A minibinder for Buchnera tRNA (guanine-N(7)-)-methyltransferase

A loop phenylalanine, touched by both helices of the starting binder, marked the site on the tRNA (guanine-N(7)-)-methyltransferase of Buchnera aphidicola subsp. Baizongia pistaciae. The binder was a 76-residue minibinder. All structures and binding outcomes here were computed, and none was measured.

Target sequence: MYFYLKYNINNMIMRRVRSFVSRNRKLTQNKRQFLKNYLLKYGIDFSCSYVNFNFIFNNEYPVILEIGFGTGEFLINMARKNLFSNFLGIEVYIPSILSCLRYIHKYNLPNVKVIFYDAVEVISYMISNNSLSEVYILFPDPWPKRRHHKRRIITKELLEVILKKLVFGGYLNIATDCQIYAKSILNIIENIKGYINLSNTGDYVIRSDYRLVTKFEKKGLVLGNKIFNLKFKSIFNNSNFL

Starting binder: MSEEDREELERLRDELDRRRKAFNRVGYRIKKVLDRMLEETDDPERRERMEKLKAELEKTATIIHDTLLYINELLE

Modelled complex:
């Protein structure tokens, strides 16, 4: 059974990748072949069934999710420094995925998988309850104009779904350089039972030493922007769910 | 690099990779035991020793992984 499921998953990834690669005239034949070869190794196709992390990673390590991993600087650095953890990344922007796959291959990382699909759909349909040790959402697009706030990825609905997917005592980590967005997130999460803010003052925390300064974060620091780090602990009890 | 040396290095790299996997399995099990002991241990000196052991296990896993990367670079 597992052999057949694994084979079918890989075939679905290859079909999706071939469609996008063949339509992008900026991709050379070598880049197309690279993407095809390594997405089979490091990618997981979207499906409406839960991923078996122990099977996919061939271990029982805790699973850490990054939503919107960009070029993968954080995902790759964390995976290199935390070999007793598994890392799952979700992204929709093909140039970013190509960059990330290049580094996963360069470092031969056995503990990283990526999903090229919509993050809300992946978390809702592919990630079982009580299965994630940590979730990272780093520098999500703030969409500062009010008419664009519907485009923001961090909503009450997303945070409630994430809470169900976190293990008891698991962490949610958010970073942004947009103060208004940071305040909006704090207000939203305050109204969700099951999160504890790890800030002593009820707002922000100090950045973790393990987190590399990403290219986007470096740009914000050069411009003098303040970085708002939010960290929450799940105390939500999923005892009736696996 | 001679073909004979390349073939021997490839064989040894594959053996080291198998032993890396075995170390990671045992190292993670030790880490889980230490995590449970830490929940019941208040003595700061004992806690520090257990945290140091966890850090050393992770460091060792990283060193072995990086050693394999260097071997693969030579085989390119």
């Amino acid at each position: 059974m597992y052999f057949y499921l694994k084979y079918n998953i890989n075939n679905m990834i290859m079909r999706r990748v071939r469609s996008f690669v063949s339509r992008n005239r900026k991709l050379t034949q070598n880049k197309r072949q690279f993407l095809k070869n390594y997405l089979l190794k490091y990618g997981i196709d979207f499906s409406c069934s839960y991923v078996n992390f122990n099977f996919i990673f061939n271990n029982e390590y805790p699973v850490i999710l990054e939503i919107g991993f960009g070029t993968g600087e954080f995902l790759i650095n964390m995976a290199r420094k935390n070999l007793f953890s598994n890392f799952l990344g979700i992204e929709v922007y093909i140039p970013s995925i190509l960059s990330c796959l290049r580094y996963i291959h360069k470092y031969n990382l056995p503990n990283v998988k990526v999903i090229f699909y919509d993050a809300v759909e992946v978390i809702s349909y592919m990630i079982s309850n009580n299965s994630l040790s940590e979730v990272y959402i780093l520098f999500p697009d703030p969409w500062p104009k009010r008419r664009h706030h519907k485009r923001r990825i961090i909503t009450k609905e997303l945070l409630e779904v994430i809470l169900k997917k976190l293990v008891f005592g698991g962490y949610l980590n958010i970073a942004t350089d947009c103060q208004i967005y940071a305040k909006s997130i704090l207000n939203i999460i305050e109204n969700i039972k099951g999160y504890i803010n790890l800030s002593n003052t009820g707002d922000y925390v100090i950045r973790s030493d393990y987190r590399l300064v990403t290219k986007f974060e470096k740009k914000g620091l050069v411009l003098g922007n303040k970085i708002f780090n939010l960290k929450f602990k799940s105390i939500f009890n999923n005892s009736n769910f696996l | 690099m001679s073909e004979e040396d390349r073939e021997e290095l490839e064989r040894l790299r594959d053996e080291l990779d198998r032993r890396r996997k075995a170390f990671n399995r045992v190292g993670y099990r030790i880490k889980k035991v230490l995590d449970r002991m830490l929940e019941e241990t208040d003595d700061p000196e004992r806690r520090e020793r257990m945290e140091k052991l966890k850090a050393e296990l992770e460091k060792t896993a990283t060193i072995i992984h990086d050693t394999l990367l260097y071997i693969n670079e030579l085989l390119e």

That phenylalanine, target Phe84, lay beside Leu83 and near a second target loop carrying Glu60, Tyr61 and Pro62. Binder helix 1 met both loops through Asn24 and Tyr28. Helix 2 crossed target Asn82, Leu83 and Phe84 with Leu57, Glu58 and Ala61, then reached target Tyr107 with His65 and Leu69. Each design was made from, and compared with, the best one so far, called the parent.

Design 1. E73N left predicted affinity essentially unchanged. Neither glutamate nor asparagine at this helix 2 position kept a lasting contact with the target. Elsewhere, binder Lys31 met target Phe84 and binder Asp66 formed a salt bridge with target Arg80, while binder His65 left target Pro110. The parent was kept.

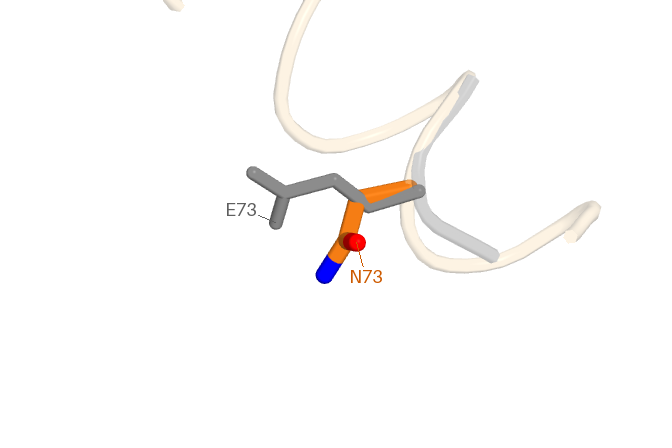
E73N, with no target residue near enough to draw; close-ups show the old side chain in gray, the new one in orange and target residues in blue. These views use one predicted model apiece and draw its polar contacts as dashes; the text counts only contacts that most of the models share.

Design 2. N24Y, T62D and H65L together were computed to be strongly unfavorable. In the parent, binder Asn24 had touched target Phe84 and made a backbone hydrogen bond to Tyr61, and binder Thr62 had grazed target Arg80 and Leu83. Binder His65 had hydrogen-bonded to the target Tyr107 backbone, which a leucine side chain cannot do. The mutant could not be placed reliably, so the cause remained open.

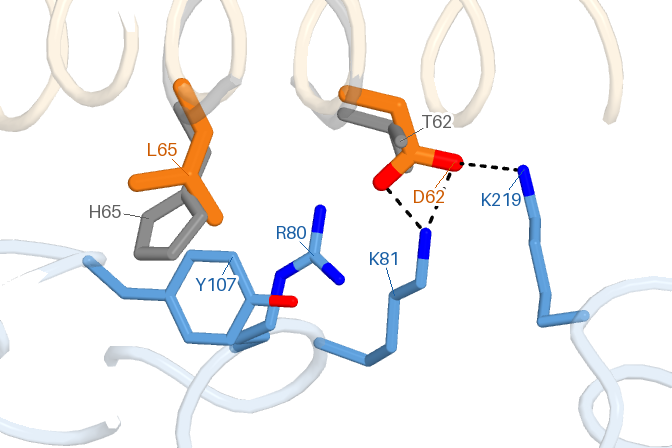
H65L and T62D, with the old binder laid onto the new pose, and target Arg80, Lys81, Tyr107 and Lys219.

Design 3. With N24M, predicted affinity increased greatly. This helix 1 position gave up its backbone hydrogen bond to target Tyr61, and the methionine lay against Tyr61, Leu83 and Phe84. A flexible, nonpolar side chain probably suited that hydrophobic cluster better than a short amide. Binder Lys31 also gained contact with target Phe84, and binder Thr62 hydrogen-bonded to the target Arg80 backbone. This design became the parent.

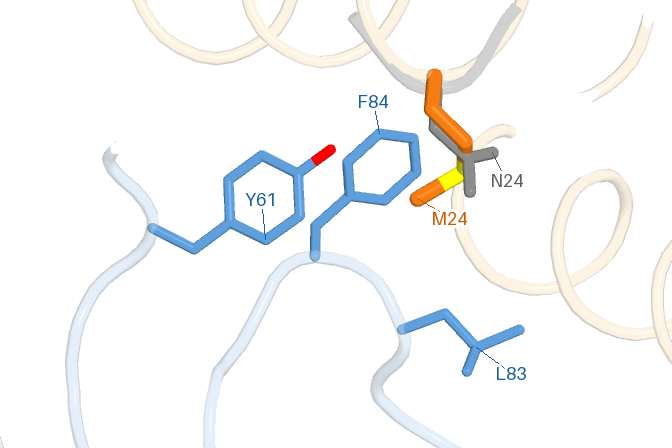
N24M with target Tyr61, Leu83 and Phe84.

Design 4. Computed binding went down sharply with K31E and L57I. On helix 1, Lys31 had rested against target Phe84, whereas glutamate found no stable partner. On helix 2, Ile57 engaged Phe84 more fully than leucine had. Binder Tyr28 lost target Pro62, and binder Glu58 lost contacts with target Asn82 and Leu83. An aromatic face generally suits lysine better than a carboxylate, which may explain the drop, but the mutations were not separated. Neither was retained.

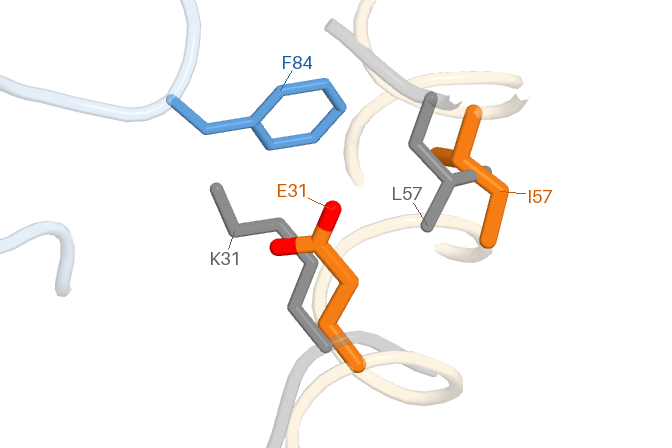
L57I and K31E with target Phe84.

Design 5. K32N with A61L caused a large decrease in predicted affinity. Binder Lys32 had only brushed target Glu60, while binder Ala61 had sat directly against target Leu83 and Phe84. No dependable pose emerged. Leucine may have been too bulky for the space that alanine filled, although K32N could have contributed. The parent stood.

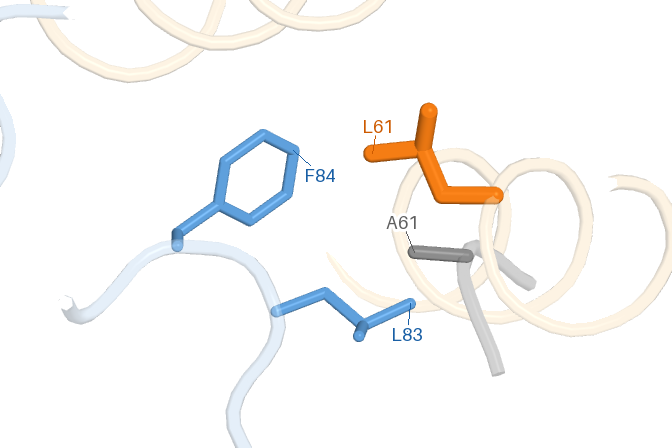
A61L with target Leu83 and Phe84.

Design 6. The pair Y28I and T62W was computed to be highly unfavorable. Binder Tyr28 had spread across target Glu60, Tyr61, Pro62 and Phe84 and hydrogen-bonded to the Glu60 backbone, while binder Thr62 had bonded to the target Arg80 backbone. Isoleucine lacks tyrosine's broad ring and hydroxyl, and tryptophan needs far more room than threonine. Either might explain why the binder's placement became uncertain, and both were dropped.

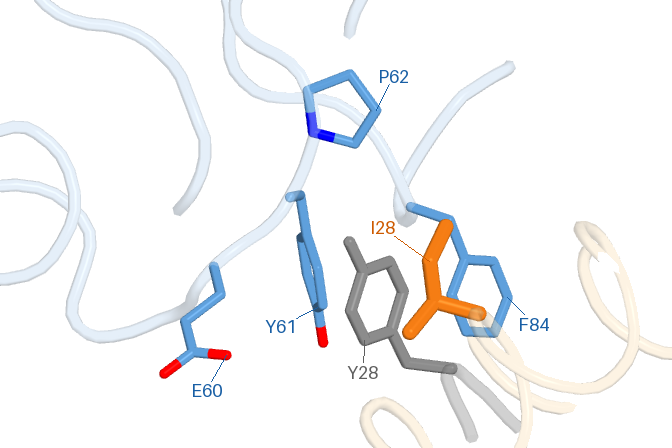
Y28I with target Glu60, Tyr61, Pro62 and Phe84.

Design 7. After R18K and E58D, computed binding went up slightly. Position 18 on helix 1 had no regular target contact in either form. Binder Glu58 had touched target Asn82 and Phe84 and hydrogen-bonded to the Leu83 and Phe84 backbone, but the shorter aspartate only skimmed that region. Binder Phe23 gained contact with target Phe84. These changes did not clearly explain the gain. Both mutations were carried forward.

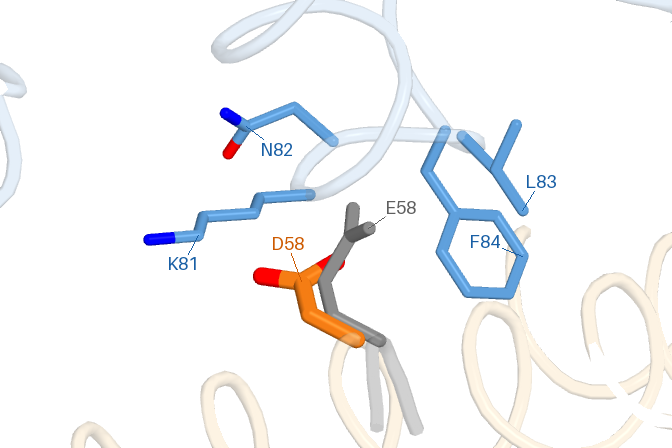
E58D with target Lys81, Asn82, Leu83 and Phe84.

Design 8. D42S, R46E and T62V gave a small increase in predicted affinity. Binder positions 42, in the loop, and 46, on helix 2, held no persistent target contact before or after. At position 62, threonine's hydrogen bond to the target Arg80 backbone gave way to valine packing against Lys81 and Leu83. A nonpolar group of similar size plausibly suited that surface, though its effect was not isolated. Binder Phe23 left target Phe84, and binder Asp66 lost its salt bridge to target Arg80. All three mutations entered the parent.

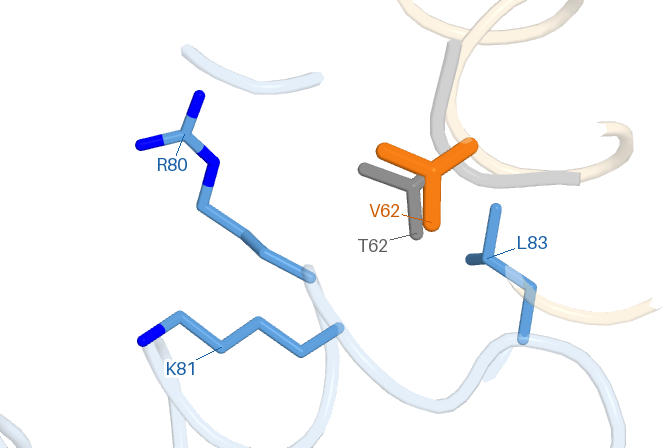
T62V with target Arg80, Lys81 and Leu83.

Design 9. Y28W and A61Y sent computed binding steeply down. Binder Tyr28 and Ala61 had both contacted target Phe84, one from each helix, and enlarging both may have overcrowded that ring. The new pose was too uncertain to confirm this, and the parent was unchanged.

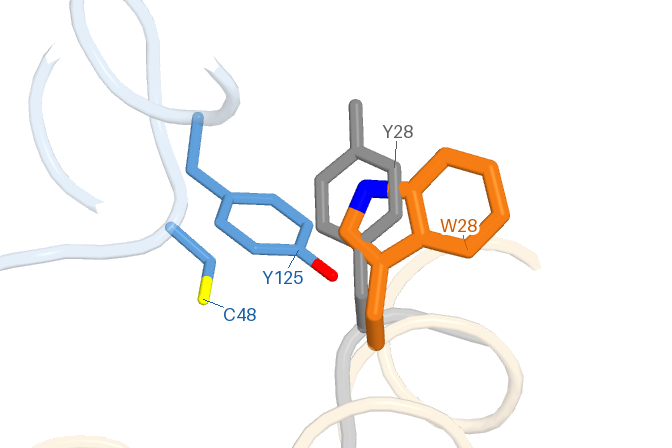
Y28W, with the old binder laid onto the new pose, and target Cys48 and Tyr125.

Design 10. N72L was computed to be about neutral. Late in helix 2, leucine settled against target Asn108, which asparagine had scarcely reached. Binder His65 gained a hydrogen bond to the Asn108 backbone, while binder Tyr28 lost target Pro62. The added contact at this edge brought no evident net benefit, and the mutation was not kept.

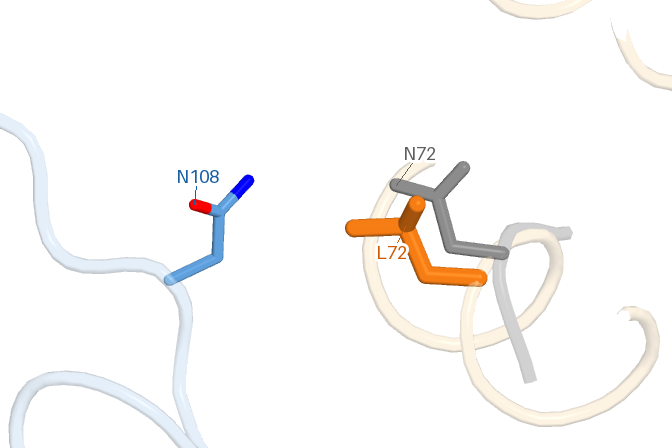
N72L with target Asn108.

Design 11. Predicted affinity decreased markedly with M24Y and H65L. Binder Tyr24 kept target Leu83 and made a backbone hydrogen bond to Tyr61, but lacked methionine's packing against Tyr61 and Phe84. Binder Leu65 also kept Leu83, but lost histidine's hydrogen bond to the target Tyr107 backbone. Either loss could have mattered, and the restored salt bridge from binder Asp66 to target Arg80 did not compensate. The parent was retained.

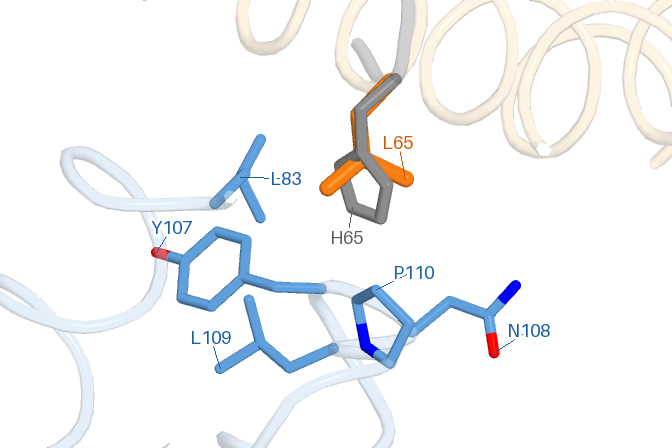
H65L with target Leu83, Tyr107, Asn108, Leu109 and Pro110.

Design 12. G27F, A61Y and H65W were computed to be very unfavorable in combination. Binder Gly27 had lain just within reach of target Phe84, binder Ala61 against Leu83 and Phe84, and binder His65 against Leu83 and the Tyr107 backbone. Three large aromatic side chains may have held the helices away from this surface, but no trustworthy pose was obtained. The set was discarded.

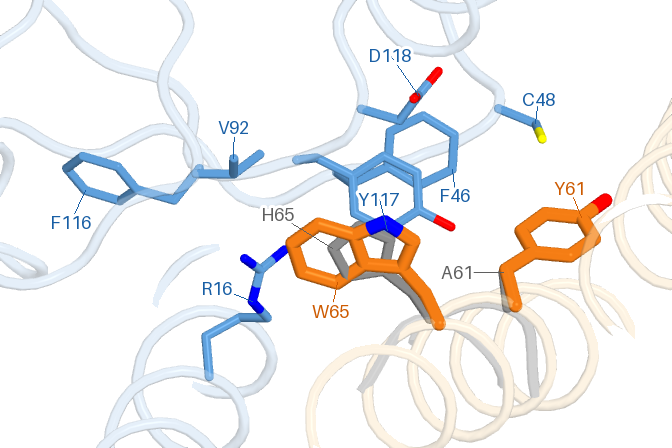
H65W and A61Y, with the old binder laid onto the new pose, and target residues including Phe46, Phe116 and Tyr117.

Design 13. With D58N, computed binding stayed about level. Binder Asp58 had made only glancing contact with target Phe84, whereas asparagine hydrogen-bonded to the target backbone at Lys81 and Leu83. Binder Phe23 also returned to Phe84. The new bonds may merely have replaced bonds to water. The parent kept aspartate.

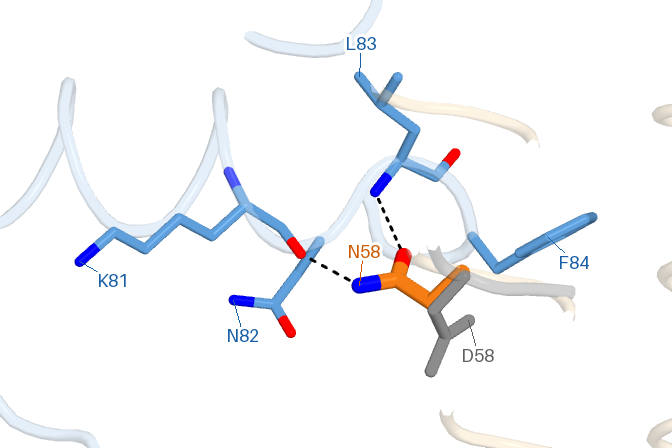
D58N with target Lys81, Asn82, Leu83 and Phe84.

Design 14. R11E made no appreciable difference to predicted affinity. This helix 1 position had no sustained target contact with either charge, which probably explained its tolerance. Binder Phe23 again picked up target Phe84 without evident benefit. The mutation was left behind.

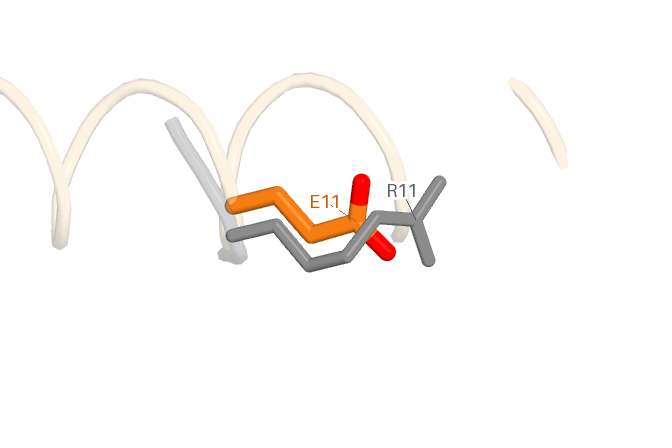
R11E, with no target residue near enough to draw.

Design 15. For H65W with L69M, computed binding went down. Binder Trp65 covered target Leu83, Asn108 and Pro110 but lacked histidine's hydrogen bond to the Tyr107 backbone. One helical turn along, Met69 contacted target Asn108, where Leu69 had contacted Tyr107. Both positions thus let go of Tyr107, a plausible cause of the decline. Neither mutation was adopted.

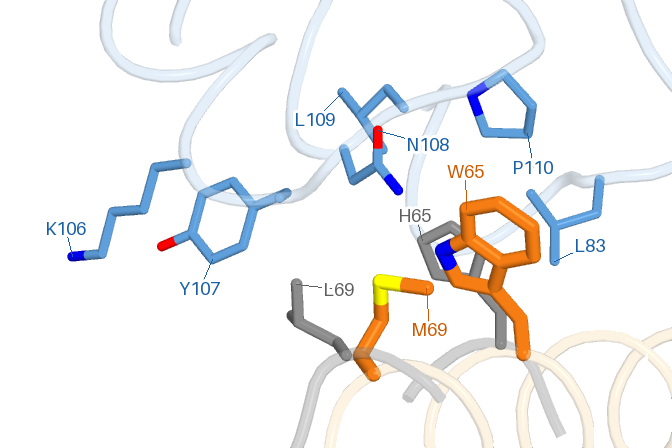
H65W and L69M with target Leu83, Lys106, Tyr107, Asn108, Leu109 and Pro110.

The best overall was design 8, carrying R18K, N24M, D42S, R46E, E58D and T62V. Its predicted affinity was far above that of the starting binder, and its interface was modelled with confidence.

Final binder: MSEEDREELERLRDELDKRRKAFMRVGYRIKKVLDRMLEETSDPEERERMEKLKAELDKTAVIIHDTLLYINELLE

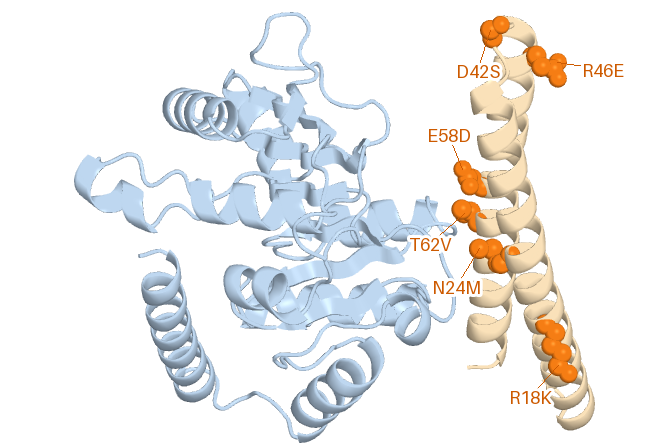
The whole final complex, with the target in pale blue, the binder in pale orange and side chains that differ from the start as orange spheres.

The predictions favored a close, largely nonpolar fit around target Leu83 and Phe84. The clearest preference was for methionine at binder position 24, reaching both residues and target Tyr61. The other preferences came from combined mutations and were less certain. On helix 1, they were Tyr28 across the target loop from Glu60 to Pro62, and Lys31 against target Phe84. On helix 2, they were a small Ala61, a compact nonpolar Val62, and His65 and Leu69 holding target Tyr107 by a hydrogen bond and by packing, respectively.

The predictions disfavored designs that put bulk at binder position 61, replaced Tyr28 or His65, or reversed the charge at position 31. Tyrosine at 24, phenylalanine at 27, and aspartate or tryptophan at 62 also appeared only in designs with much lower computed binding. Extra hydrogen bonds at 58, added packing at 72 and charge changes away from the interface offered little. Above all, the predictions favored filling the hydrophobic patch beside target Phe84 while leaving room for its ring.